# Minibinder mutations against Pseudomonas methionine aminopeptidase

The target is methionine aminopeptidase from Pseudomonas, possibly a single domain of it.

Target sequence: MTGDKKVCSPEALSELPAPVETAMTVDFGVVVDGYLFNAARVGNVYTASLYFDHAQTIANGSTVVTPPCEEVFCVKGFKLVRSLNGADHYVIVTEYGVA

Starting binder: SSKEEIVEEIYEEFTEILEEDGDTDEEIKKLLDKLEELLKENGIKGFDKDEIFDEVKKAKKDEGLKEEFIDFLKHILEKILNN

In silico complex, binder last:
Amino acid sequence: MTGDKKVCSPEALSELPAPVETAMTVDFGVVVDGYLFNAARVGNVYTASLYFDHAQTIANGSTVVTPPCEEVFCVKGFKLVRSLNGADHYVIVTEYGVA
Amino acid sequence: SSKEEIVEEIYEEFTEILEEDGDTDEEIKKLLDKLEELLKENGIKGFDKDEIFDEVKKAKKDEGLKEEFIDFLKHILEKILNN
Repeated sequence: MTGDKKVCSPEALSELPAPVETAMTVDFGVVVDGYLFNAARVGNVYTASLYFDHAQTIANGSTVVTPPCEEVFCVKGFKLVRSLNGADHYVIVTEYGVA
Repeated sequence: SSKEEIVEEIYEEFTEILEEDGDTDEEIKKLLDKLEELLKENGIKGFDKDEIFDEVKKAKKDEGLKEEFIDFLKHILEKILNN
């Protein structure tokens, strides 16, 4: 089961990390502004590879640095975080250096 | 100098500053300016040097935060080298 209900280009789907595909099947109860793969944290800030930018301005696999975020909850091993200004929600799919 | 030399210089200077005693605020700001410019030149969005400045100062005082900052720094610099 692909798990993705939105139509995406075949190239974009074929390049997704498997954990991102899994995280996309989970209902977090909010609009997810992006999925963060291989995230590294310092304080409240993350750098990661971004997937499925809701604003559609940043390509899949691009490296980003988030604004400061707070943890909201975890579901099935995925951490939902929210920017401190409340504008954005990200899913931390995997963290850098975690097996 | 090449991208690899710039990355190595930034990494080494941060590791030195984290071990340096005394007031290093101006040195930290200079290094963060260099890092911010490098990230912008390489299309990495969202880095805010003012938000990270406080974390570097905390990292000088706490071994756990020092490790966290070094891991963050390695991660983002490796992305530049792999572009």

Every structure and binding effect described here is predicted by computation rather than measured.

## The binder's loop and helix 4

Problem: In trial 1, does K45R+G46L+E68S+F69M reduce the binder's affinity for the target?

Solution: Yes, predicted affinity falls sharply, and no reliable bound structure emerges. In the starting design, loop residue K45 lies against target I58, with G46 grazing the surface beside it. On helix 4, F69 touches target V42, and E68 forms a salt bridge with target R41. Serine cannot keep that charge pairing, but any of the four mutations could contribute.

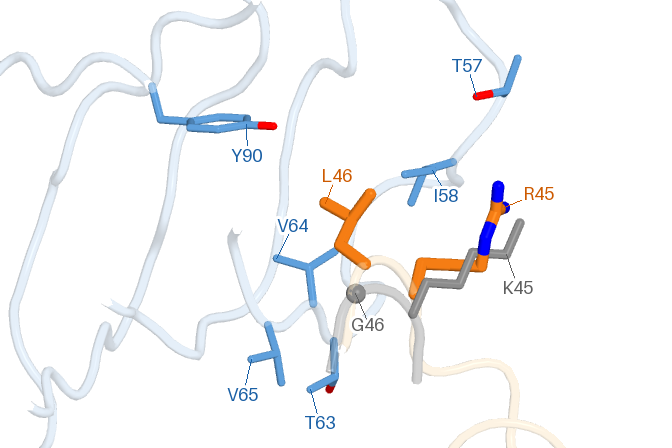
K45R and G46L near target I58, T63 and V65, with old side chains gray, new ones orange and target residues blue. These views use one predicted model apiece and draw its polar contacts as dashes; the discussion ignores those that don't recur across predictions.

Problem: In trial 2, what consequence does G46Q+E68Q+H75D+I76R have for binding?

Solution: Modelled binding becomes much weaker, again without a dependable pose. Binder H75 originally nestles among target N38, A40, T47 and Y96, and I76 rests on target T47. Charges may suit these packed positions poorly, while E68Q removes the salt bridge's negative partner. The effects cannot be separated.

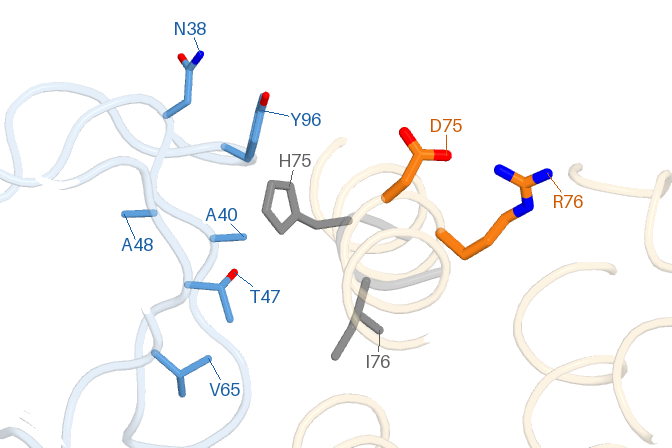
H75D and I76R near target N38, A40, T47 and Y96.

Problem: In trial 3, what's the binding outcome of K79I?

Solution: A large predicted reduction, with the binder's placement left uncertain. K79, on helix 4, hydrogen-bonds to target S49 and leans on target T63. Isoleucine is shorter and has no polar tip, so this site probably needs reach and a hydrogen-bond donor. The starting binder remains the working design.

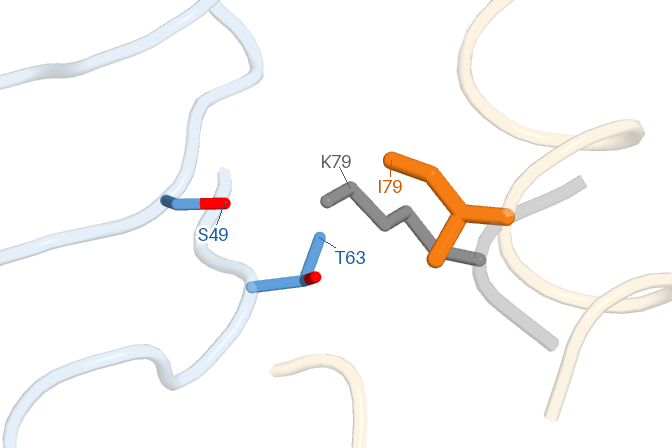
K79I beside target S49 and T63.

## Helix 3 and the neighboring contacts

Problem: In trial 4, what's the binding verdict on E55I?

Solution: Favorable: stronger binding is predicted. On helix 3, glutamate lay against target V42 and G43, whereas isoleucine contacts target V42 and V45. Binder L65 also reaches target V42, although binder I52 leaves target V45 and E68 packs less against target R41. A hydrocarbon side chain plausibly suits two valines better than a carboxylate does. E55I enters the working design.

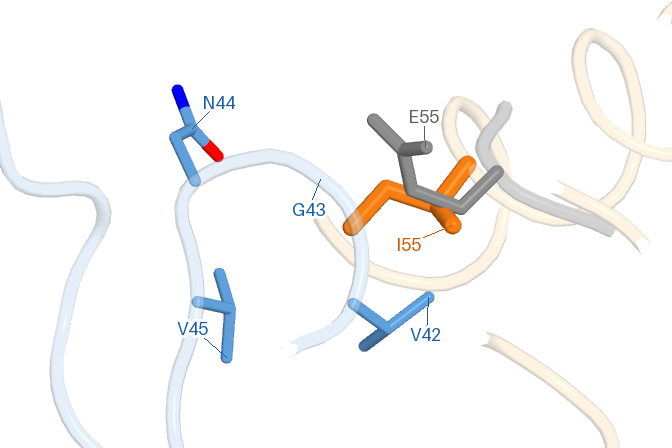
E55I beside target V42, G43 and V45.

Problem: In trial 5, does K45Q+E68D+I76F+K79R reduce affinity?

Solution: Yes, computed affinity drops steeply. Q45 keeps the lysine's contacts, F76 extends to target T63 and V65, and R79 adds a hydrogen bond to target T63. However, the shorter D68 loses both the salt bridge to target R41 and the hydrogen bond to target G43's backbone, and binder H75 lets go of target N38. These polar losses may outweigh the gains, though no single mutation can be blamed.

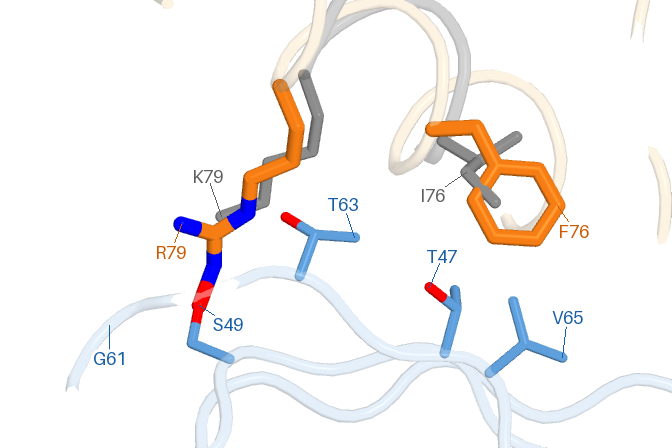
K79R and I76F near target T47, S49, T63 and V65.

Problem: In trial 6, what does K45Y do to binding?

Solution: Essentially nothing; predicted binding is unchanged. Tyrosine keeps the loop's contact with target I58 and its backbone hydrogen bond to target V65. It adds packing on target S62 and V64 and a backbone bond to target T63. The contacts don't explain why this brings no benefit, and the mutation is not kept.

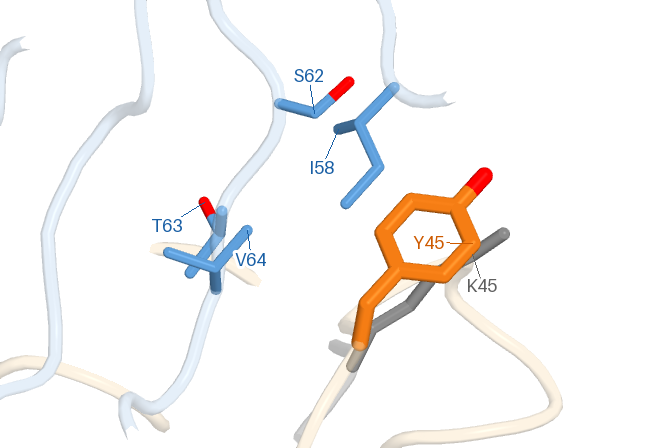
K45Y beside target I58, S62, T63 and V64.

## The outer helices and the binding face

Problem: In trial 7, what's the binding outcome of V7A?

Solution: No meaningful shift is predicted. Neither valine nor alanine at this helix 1 position makes lasting contact with the target, so the working design keeps V7.

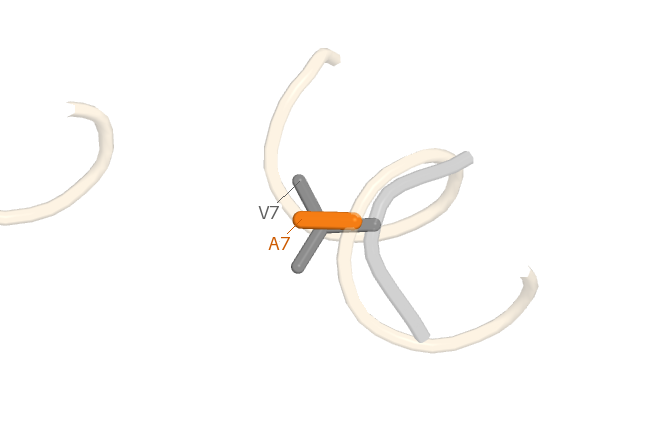
V7A, with no target residue close enough to show.

Problem: In trial 8, what's the verdict on E37K+K45Y+I55E+H75R?

Solution: Unfavorable: much weaker binding is expected. Binder position 37, on helix 2, is off the interface, and Y45 now only brushes the target. Restoring E55 gives up its contact with target V45, and binder L65 leaves target V42. R75 loses the histidine's packing and hydrogen bond with target N38. Undoing trial 4 probably contributes, but several contacts weaken together.

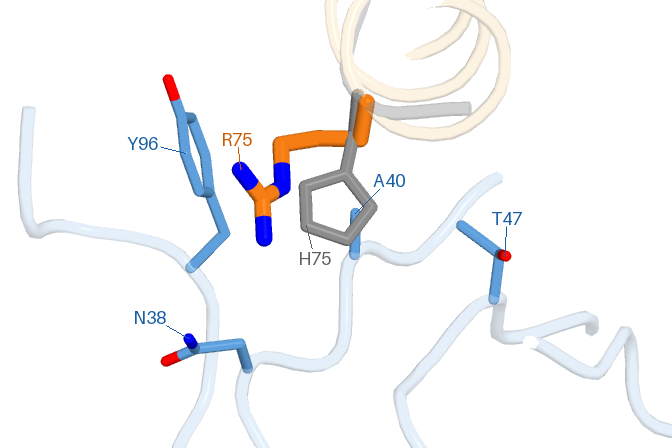
H75R among target N38, A40, T47 and Y96.

Problem: In trial 9, does I44V+K45Y+I55L+E78D reduce affinity?

Solution: No, predicted affinity increases. In the loop, V44 stays on target T63, while Y45 adds contact with target S62 and a second backbone hydrogen bond, to target T63. L55 keeps target V45 but leaves target V42, and D78 drops a marginal contact with target Y96. Since K45Y alone was neutral, the gain may come from another mutation or from the combination. All four join the working design.

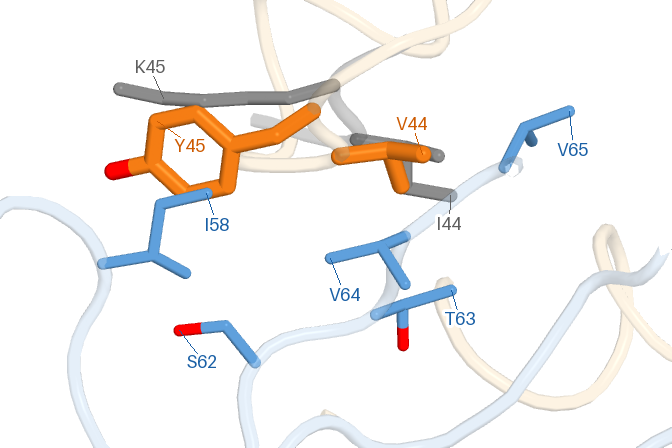
K45Y and I44V along target I58, S62, T63 and V65.

Problem: In trial 10, what consequence does E36D have for binding?

Solution: None of note in the prediction. This helix 2 residue keeps its charge and has no regular target partner at either length. The mutation is not retained.

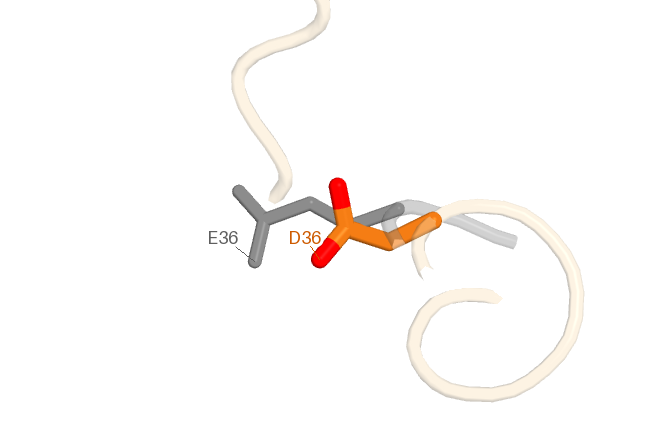
E36D, with no target residue nearby to draw.

## Helices 3 and 4 against the target's surface

Problem: In trial 11, what's the binding outcome of I76V?

Solution: A predicted reduction. Isoleucine sits against target T47, whereas valine, one carbon smaller, only skims target T47 and T63. That extra reach appears to matter, so I76 stays.

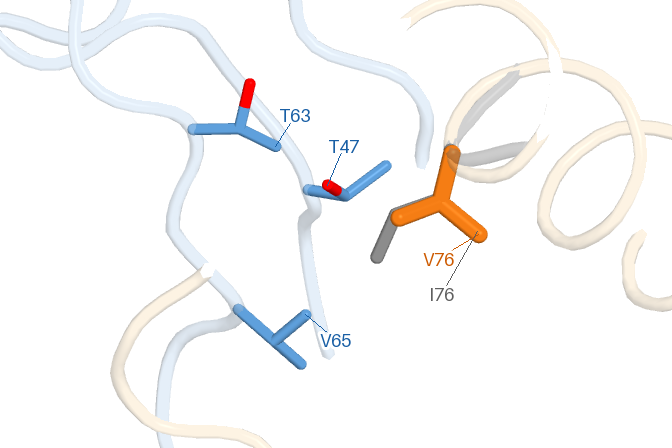
I76V near target T47, T63 and V65.

Problem: In trial 12, what's the verdict on E51V?

Solution: Favorable: modelled binding strengthens. Both side chains at this helix 3 position touch target P68, and binder F47 loses its contact with target V65. The benefit therefore seems to come from chemistry, with nonpolar valine suiting the proline ring better than a charged glutamate does. E51V is carried into the working design.

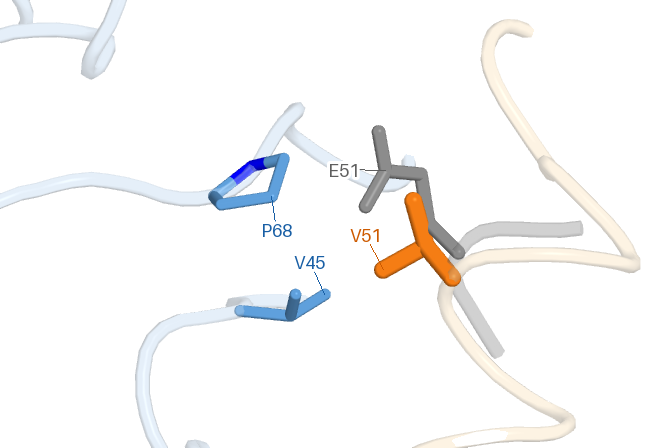
E51V near target V45 and P68.

Problem: In trial 13, does H75R reduce affinity?

Solution: Yes, affinity is predicted to decrease. Arginine keeps the hydrogen bond to target N38's backbone and still touches target A40 and Y96, but no longer packs on target N38 or T47. Binder F72 also slips off target V45. The compact histidine ring probably fills this site better than a long, flexible chain, and H75 stays.

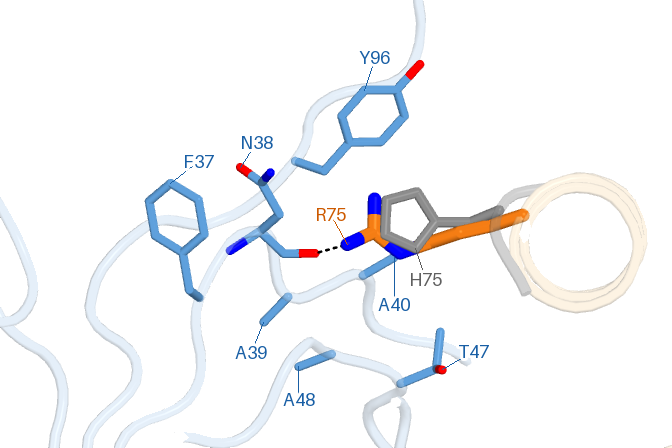
H75R surrounded by target N38, A40, T47 and Y96.

Problem: In trial 14, what consequence does F72Y have for binding?

Solution: Computed binding becomes far weaker. From helix 4, F72 spans target V42, V45, T47 and V65, while tyrosine retains only V42 and T47. This largely nonpolar patch likely offers the added hydroxyl neither room nor a suitable partner. The working design keeps F72.

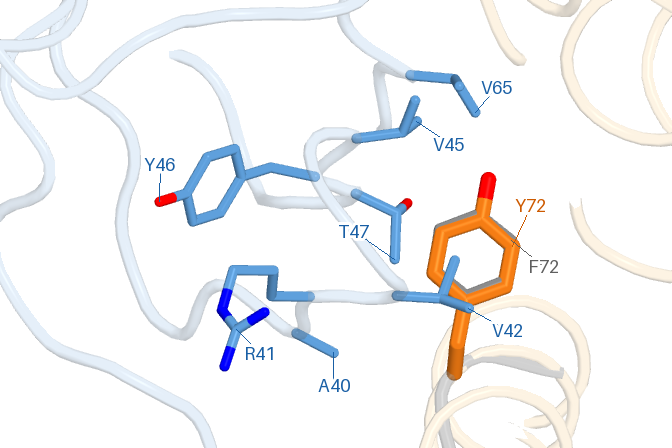
F72Y against target V42, V45, T47 and V65.

## The periphery, the loop and helix 4

Problem: In trial 15, what's the binding outcome of E37K?

Solution: No meaningful predicted shift, despite the charge reversal. Neither residue engages the target from helix 2. Elsewhere, binder K79 gains contact with target A48 and binder H75 loses target T47, with no evident net effect. The mutation is set aside.

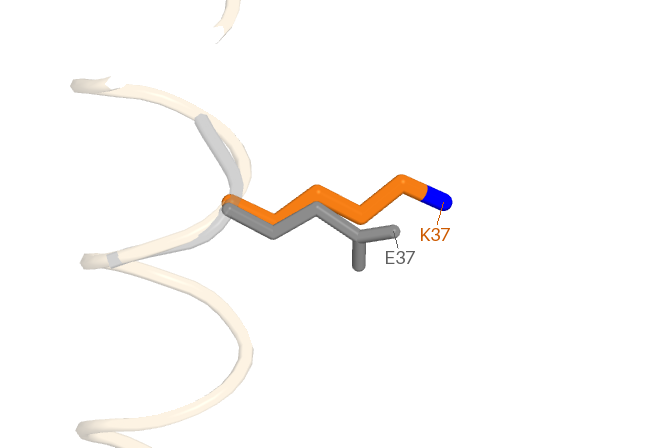
E37K, with no target residue within drawing range.

Problem: In trial 16, what's the verdict on E67D?

Solution: Indifferent: no real change in expected binding. Although it neighbors E68 on helix 4, position 67 has no persistent target contact with either side chain. Binder Y45 loses its touch on target S62 at no apparent cost. E67 remains.

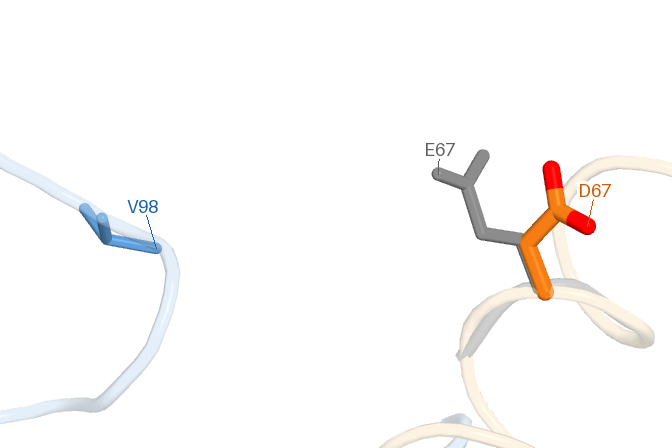
E67D near target V98.

Problem: In trial 17, does V44T reduce affinity?

Solution: No, predicted affinity holds steady. Threonine has nearly the shape of valine and rests on target T63 in the same way, suggesting that this loop position tolerates some polarity. The working design keeps V44.

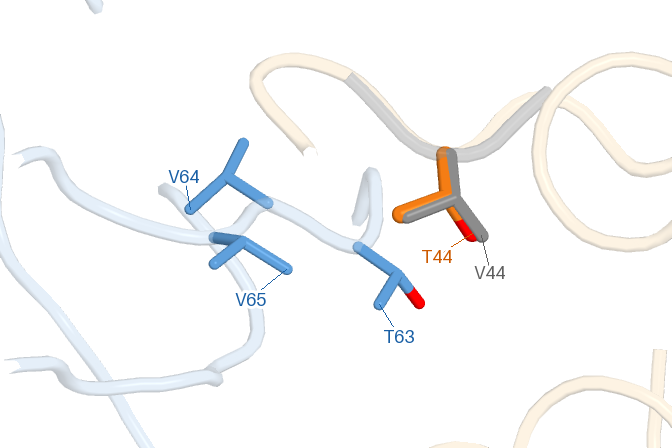
V44T beside target T63, V64 and V65.

Problem: In trial 18, what consequence does Y45L+D71N+F72Y+I76F have for binding?

Solution: Predicted binding becomes much weaker, and no trustworthy pose is found. Binder D71 had no regular target contact, but the other mutations disturb Y45 on target I58 and S62, F72 on the valine patch, and I76 on target T47. F72Y was very costly alone and may be enough to explain the result. None is kept.

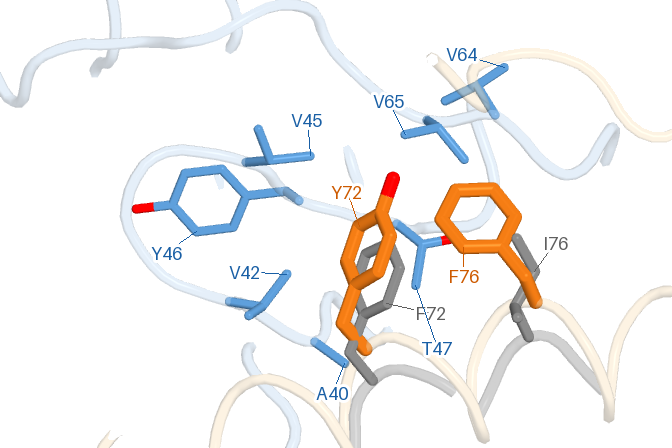
F72Y and I76F laid onto the earlier design's pose, near target V42, V45, T47 and V65.

## The interface as a whole

The best design is the working design from trial 12. It carries I44V+K45Y+E51V+E55L+E78D, has a confidently modelled interface, and is predicted to bind far better than the starting binder.

Final binder: SSKEEIVEEIYEEFTEILEEDGDTDEEIKKLLDKLEELLKENGVYGFDKDVIFDLVKKAKKDEGLKEEFIDFLKHILDKILNN

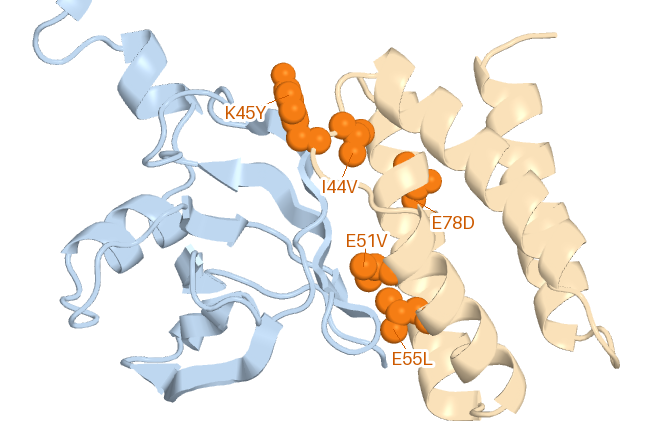
The final complex, with the target pale blue, the binder pale orange and side chains that differ from the start as orange spheres.

The predictions favor a nonpolar center held between polar contacts. On the binder's helix 4, they favor phenylalanine at 72 over target V42, V45, T47 and V65, with L65 and F69 also covering target V42 and isoleucine at 76 reaching target T47. Around these, they favor histidine at 75 between target N38 and Y96, and lysine at 79 bonding to target S49. Glutamate at 68, paired with target R41, also looks worth keeping, though it was only changed alongside other residues.

On helix 3, the predictions prefer aliphatic side chains to glutamate: valine at 51 against target P68, and leucine or isoleucine at 55 against target V45. The binder's loop pairs its backbone with target T63 and V65 and appears more tolerant, accepting valine or threonine at 44 and lysine or tyrosine at 45.

The changes to avoid, by these predictions, are a hydroxyl on the ring at 72, arginine at 75, a smaller side chain at 76 and loss of the polar tip at 79. The mutations tried alone at binder positions 7, 36, 37 and 67, which lack lasting target contacts, make little predicted difference.